Client: The target is the thiosulfate sulfurtransferase GlpE from Coxiella burnetii.

Target sequence: MMYKQISHLEAWELVKKRDIVIADVRDQDSYEEEHIANALHLSMAKLQEYSEKADKEKPVLVYCYHGISSQSVAQHLVEQGFKEVYSLIGGFETWKAHHPTSDANKN

Starting nanobody, numbered sequentially: EVQLVESGGGLVQPGRSLTLSCAASGFTVSDYNMGWYRQAPGKQRELVAAIAIFGTIYADSVKGRFTISRDNAKNSIYLQMNSLRPEDTALYYCAATRFGKKTMYWGQGTQVTVSS

The predicted pose of the binder on its target:
């Protein structure tokens, strides 16, 4: 099974309609400064544990800074048996740029 | 200081093979997540293959046809591309990064064109 690259608009719909895991694979400082609401921070060690122990039927949206390195993480999760994995096109930088209405929608 | 230099691209017919090479300087390739990405006109840059700390990764579209490898003595990575198809046409980039870091080092890219 292949992960899917999705736009920030598709991701927004996905997050609103589905119970999914949002996985932030940026460094700790970037996550703490600002992240997608309800995102889990998956450091390298936590990513290994997550890939071994998590519910692999639950959809996962993986994002990084610009939507490039999250692709290798997303493919890794697919190879570990995750059934539905997405990588966010443009990463957090694109998501953040479109948020004049997104902060209101988080609540 | 950090340099990635790709080579091996070219024009080939469908069904043929190419080997891409990426020579690294300024760091040791075994210390980094190393990979090949490609970008066709009008498309997003996409993962082709990577040697990462969690293993060797391939995009599904290239599995069974492409093989990534690393030669630590030459401080290089390679992409063996077999059974090439027109949809493999793209600019191919070597990339290096450390997990979680914002900085991603890129080569200049090498063009692969698969056309009859």
């Amino acid at each position: 099974m292949m992960y899917k690259q999705i736009s920030h608009l598709e991701a927004w719909e996905l997050v609103k309609k589905r119970d999914i895991v949002i996985a932030d694979v940026r460094d700790q400082d970037s996550y703490e400064e600002e992240h997608i609401a309800n995102a889990l921070h998956l450091s390298m060690a936590k990513l290994q544990e997550y890939s071994e122990k998590a519910d692999k039927e639950k959809p996962v949206l993986v994002y990084c800074y610009h939507g490039i390195s999250s692709q290798s993480v997303a493919q890794h999760l697919v190879e570990q048996g995750f059934k539905e994995v997405y990588s966010l096109i443009g990463g957090f930088e694109t998501w953040k740029a479109h948020h004049p209405t997104s902060d209101a929608n988080k609540n | 200081e950090v340099q990635l230099v790709e080579s091996g691209g070219g024009l080939v017919q469908p069904g043929r093979s190419l080997t891409l090479s990426c020579a690294a300087s300024g760091f040791t390739v075994s210390d980094y997540n190393m990979g090949w990405y490609r970008q066709a006109p009008g498309k997003q840059r996409e993962l082709v293959a990577a040697i990462a700390i969690f293993g060797t990764i391939y995009a599904d579209s290239v599995k069974g046809r492409f093989t990534i490898s690393r030669d630590n003595a030459k401080n290089s990575i390679y992409l063996q591309m077999n059974s090439l198809r027109p949809e493999d046409t793209a600019l191919y980039y070597c990339a290096a990064t450390r997990f979680g870091k914002k900085t991603m080092y890129w080569g200049q890219g090498t063009q692969v064109t698969v056309s009859s």

Consultant: Every structure and binding effect here is computed, not measured.

Client: What does T56S do in the binder's CDR2?

Consultant: Thr56 only grazes target Glu79. Predicted binding is essentially unchanged, so the starting design remains the parent. The pose shifts, and Ser56 makes no lasting contact, suggesting that the methyl group is dispensable.

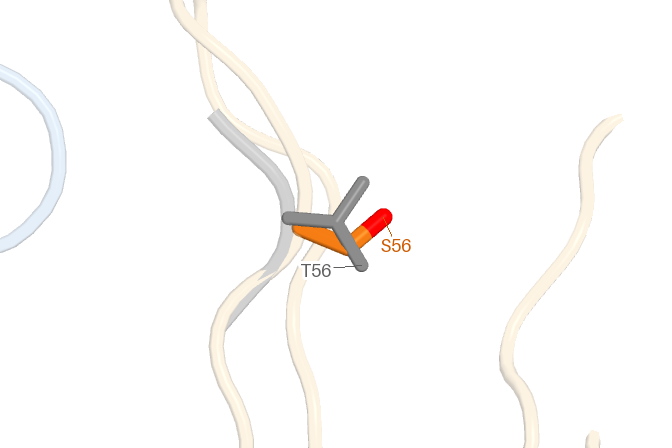
T56S, with the old side chain gray and the new orange; target residues, blue in close-ups, are too distant to appear here. In every panel, a dashed line is a polar contact in that particular model; the text goes by what most predictions agree on, which may be fewer bonds.

Client: And K102L, in CDR3?

Consultant: Lys102 rests against target Tyr65. This mutation is predicted to weaken binding and is dropped. Leucine still meets Tyr65 in a shifted pose, so that contact alone doesn't explain the loss.

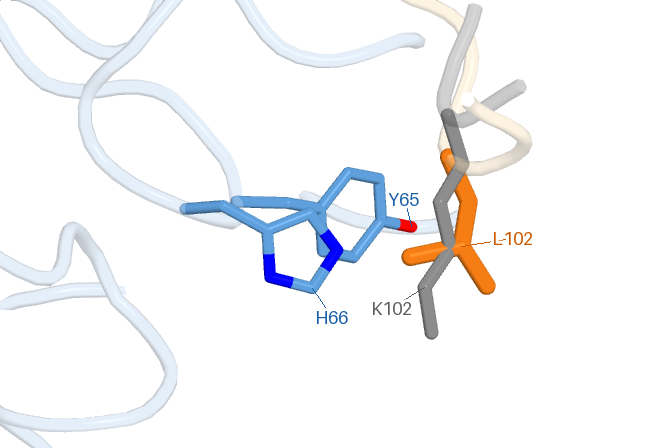
K102L beside target Tyr65 and His66.

Client: What about I53L, Y58Q, G100M and K101L together?

Consultant: Ile53 touches target Met44, Tyr58's backbone hydrogen-bonds to target Gln75, Gly100 pairs backbones with target Asp27, and Lys101 brushes target Tyr65. The combination is predicted to destabilize the complex severely, so the parent stays. The mutant cannot be placed reliably, and no single mutation can be blamed.

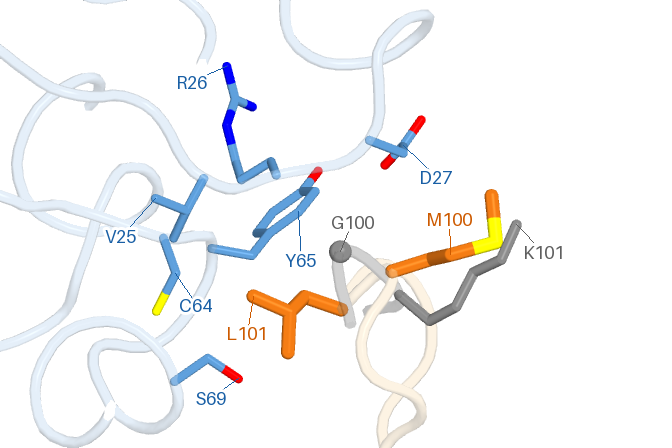
G100M and K101L near target Arg26, Asp27 and Tyr65.

Client: Suppose the mutations are G100H and K101W?

Consultant: These also replace the residues facing target Asp27 and Tyr65. They are predicted to weaken binding sharply and are discarded. No dependable pose emerges; perhaps bulky side chains prevent the close backbone approach that glycine allows.

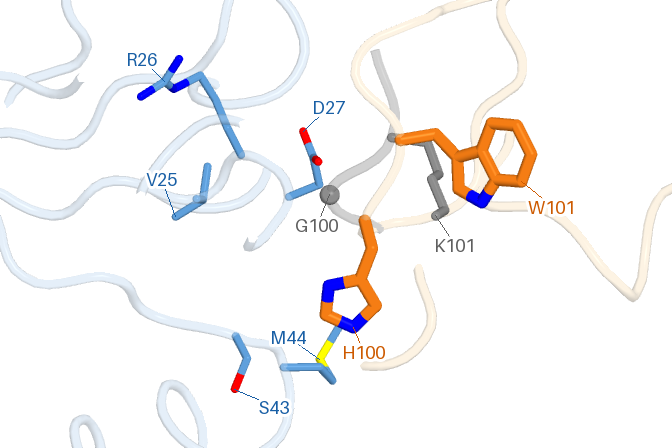
G100H and K101W near target Asp27, Ser43 and Met44.

Client: How does G55I fare?

Consultant: Gly55, in CDR2, has no persistent target contact. Isoleucine is predicted to destabilize the complex, so the parent stands. The binding geometry is uncertain, though a branched side chain may crowd the site or strain the loop.

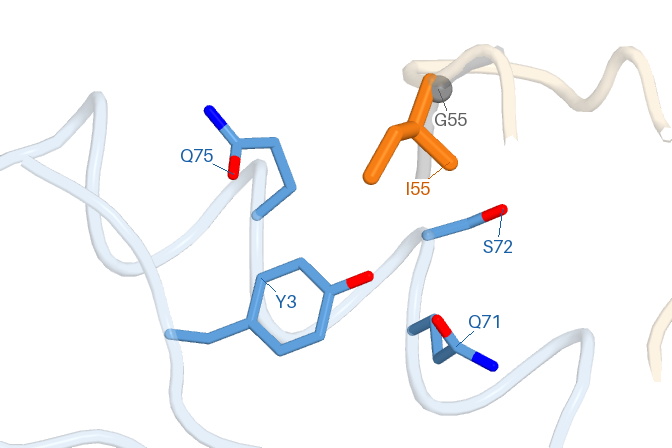
G55I with target Tyr3, Gln71, Ser72 and Gln75.

Client: What happens with S30T, A52G, G55A and T97Q?

Consultant: None of the four original residues touches the target consistently. This set is predicted to strengthen binding, and the mutant becomes the parent. In a shifted pose, Ala55 lies against target Gln75 and His76, and its backbone hydrogen-bonds to target Ser72. Gln97 skims target Ser69, while binder Thr30 and Gly52 make no steady contact. Gly100's backbone gains a hydrogen bond to target Tyr65, and some framework contacts disappear. Alanine's methyl plausibly fits snugly against the target helix, but this mutant doesn't isolate its contribution.

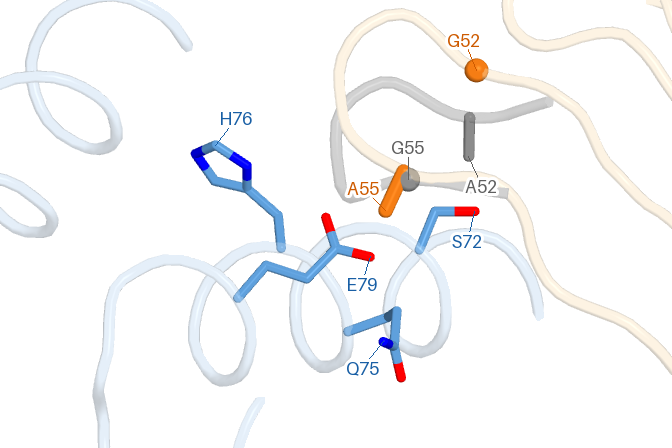
G55A and A52G with target Ser72, Gln75, His76 and Glu79.

Client: What does F54H do to this parent?

Consultant: Phe54 sits among target Met44, Leu47 and His76. The swap is predicted to weaken binding greatly, so phenylalanine stays. Histidine keeps Leu47 and His76 but loses Met44, as does binder Ile53, and Lys101's salt bridge to target Asp27 goes too. A smaller, more polar ring probably suits this greasy patch poorly.

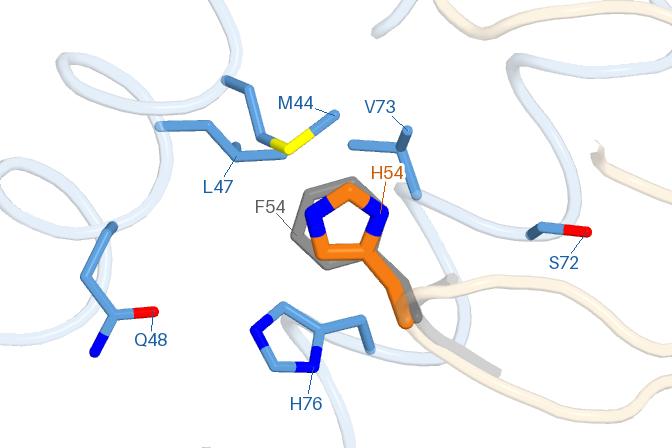
F54H among target Met44, Leu47 and His76.

Client: And I57H with F99S?

Consultant: Ile57 leans on target Gln71 and Gln75, while Phe99 covers target Ser43, Met44 and Leu47. The pair is predicted to destabilize the complex badly and is not kept. There is no trustworthy pose. Lost hydrophobic burial is a reasonable guess, from either mutation or both.

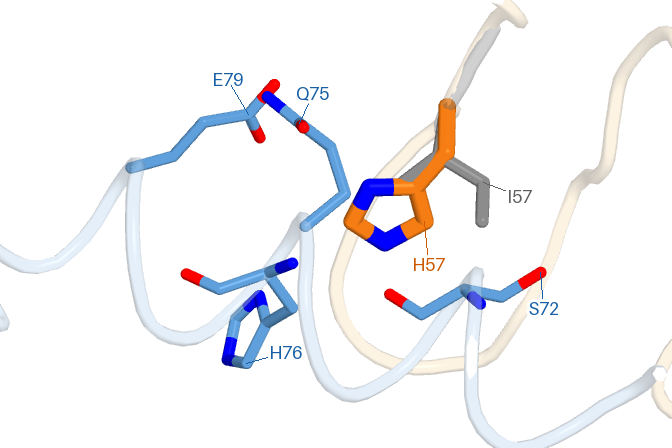
I57H near target Ser72, Gln75, His76 and Glu79.

Client: How about K101G?

Consultant: In this parent, Lys101 forms a salt bridge with target Asp27. Glycine is predicted to stabilize the complex, giving a new parent. Gly101 only brushes target Tyr65, and the bridge is gone, along with another between binder Lys102 and target Glu93. The contacts don't explain the gain. Exposed salt bridges often contribute little, and glycine may let the loop turn more comfortably.

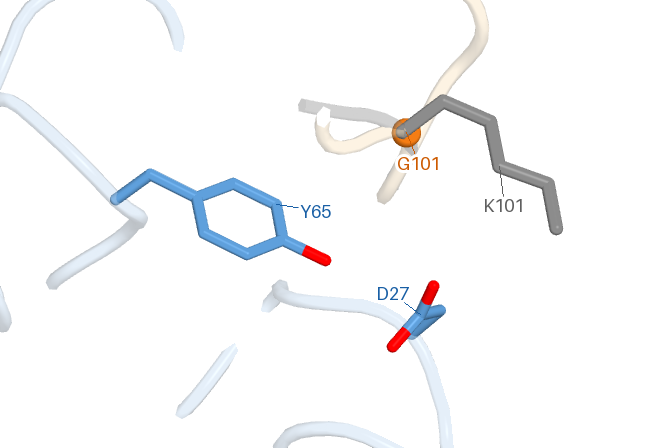
K101G beside target Asp27 and Tyr65.

Client: What comes of G52A, A55L, Q97N and F99Y?

Consultant: Gly52 has no regular partner, Ala55 meets target Gln75 and His76, Gln97 grazes target Ser69, and Phe99 covers target Ser43, Met44 and Leu47. Together the mutations are predicted to weaken binding drastically, and the parent is retained. The pose moves: Leu55 now meets target Tyr3, Gln71 and Ser72, and Tyr99 meets target Met44 and Ser69, while Ala52 and Asn97 make only glancing contacts. Binder Ile53 loses target Met44, and Phe54 loses target Leu47. The larger side chains may push the loops out of register.

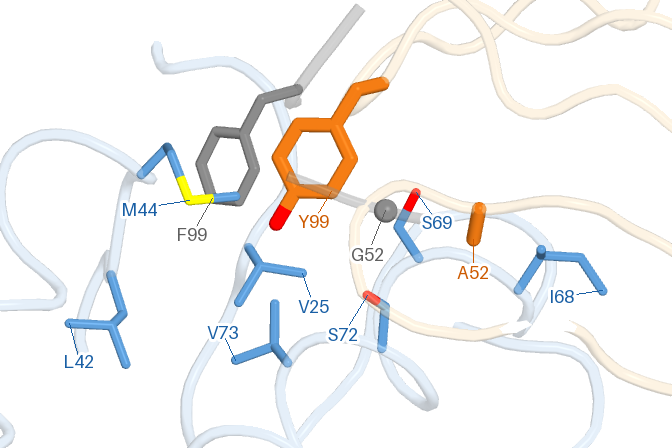
F99Y and G52A with target Met44, Ile68, Ser69 and Ser72.

Client: And I53P with T56S?

Consultant: Ile53 contacts target Met44, and Thr56 lightly touches target Gln75. These mutations are predicted to strengthen binding, and both carry forward. Pro53 and Ser56 keep the same partners, while Phe99 also reaches target Val73. Proline may hold CDR2 in a useful shape. T56S alone is neutral, but in a different parent, so the credit remains uncertain.

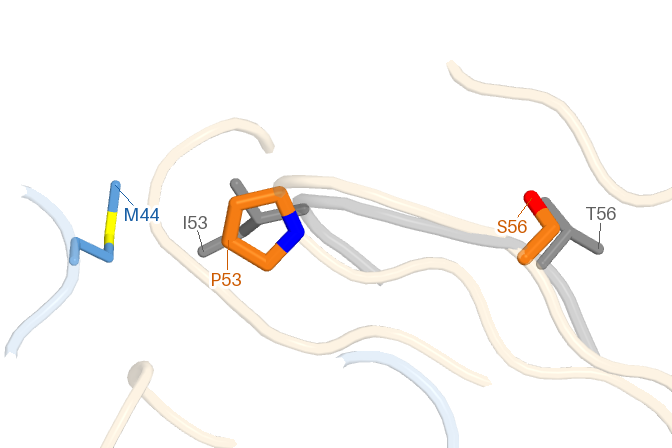
I53P and T56S with target Met44.

Client: What about G101W and K102V?

Consultant: Gly101 skims target Tyr65, and Lys102 lies against it. This pair is predicted to destabilize the complex heavily and is set aside. With the mutant's placement unresolved, I can only suggest that a large ring and a branched neighbor distort the CDR3 turn.

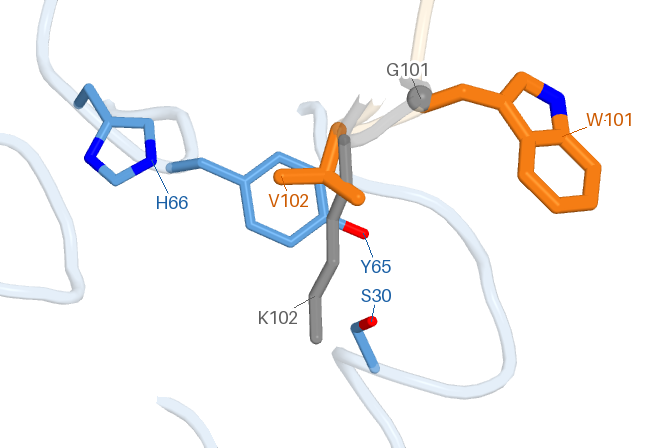
G101W and K102V near target Ser30, Tyr65 and His66.

Client: How do A55G, Q97N, R98E and F99Y fare together?

Consultant: Ala55 touches target Gln75 and His76, Gln97 brushes target Ser69, Arg98 has no steady partner, and Phe99 nestles among target Ser43, Met44, Leu47 and Val73. The set is predicted to weaken binding markedly, leaving the parent in place. Gly55 and Glu98 make no lasting contact, and Asn97 still brushes Ser69. Tyr99 trades target Val73 for Val25 and hydrogen-bonds to the backbone of target Leu42. Burying a hydroxyl may cost more than that bond repays, but the charge reversal or the lost methyl could also matter.

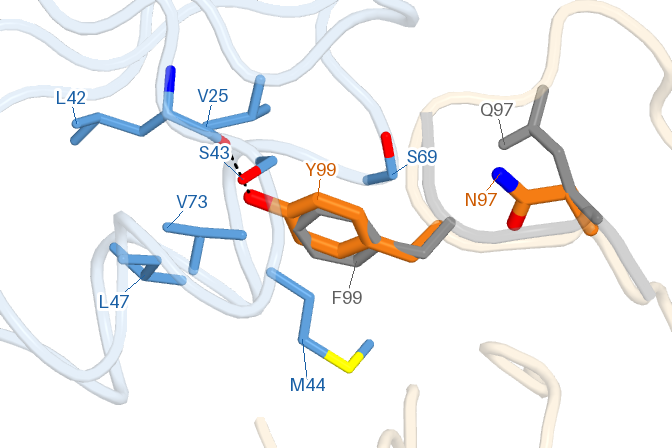
F99Y and Q97N with target Val25, Leu42, Met44 and Ser69.

Client: And A55G alone?

Consultant: That removes the methyl facing target Gln75 and His76. It is predicted to destabilize the complex, so alanine stays. Gly55 merely grazes target Ser72, and binder Ile57 loses target Gln75. This supports the idea that the methyl helps seat CDR2 on the helix.

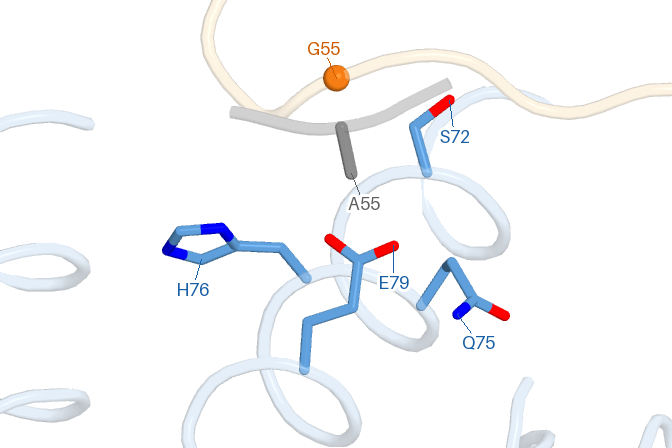
A55G beside target Ser72, Gln75, His76 and Glu79.

Client: Which design is best overall?

Consultant: The parent carrying S30T, A52G, I53P, G55A, T56S, T97Q and K101G. Together these are predicted to strengthen binding greatly over the start, with moderate confidence in the modelled interface.

Final sequence: EVQLVESGGGLVQPGRSLTLSCAASGFTVTDYNMGWYRQAPGKQRELVAAIGPFASIYADSVKGRFTISRDNAKNSIYLQMNSLRPEDTALYYCAAQRFGGKTMYWGQGTQVTVSS

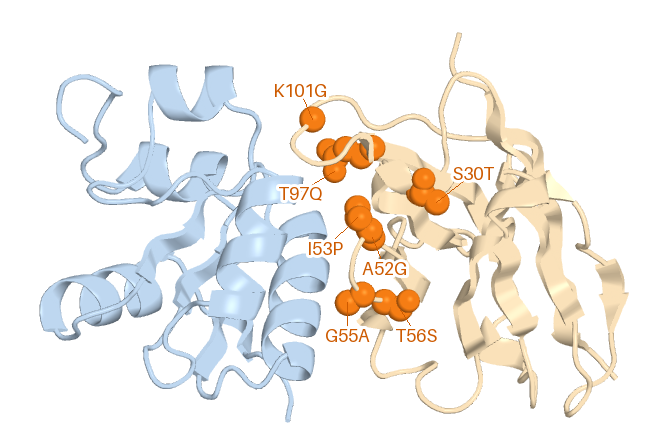
The final complex, with the target pale blue, the binder pale orange and side chains that differ from the start as orange spheres.

Client: So what does this target want from a binder?

Consultant: The predictions favor nonpolar rings, binder Phe54 and Phe99, over target Met44 and Leu47, with Pro53 alongside. Against the target helix bearing Gln75, they favor hydrophobic Ile57 and a small side chain at binder position 55, where alanine beats glycine and isoleucine does worse than glycine. In CDR3, they favor Gly100, whose backbone bonds to target Asp27 and Tyr65, a second glycine at 101, and Lys102 against target Tyr65.

They argue against histidine at binder position 54 and leucine at 102. Polar replacements at 57 or 99 and bulky residues at 100 or 101 also look best avoided, although that evidence comes only from combined mutations.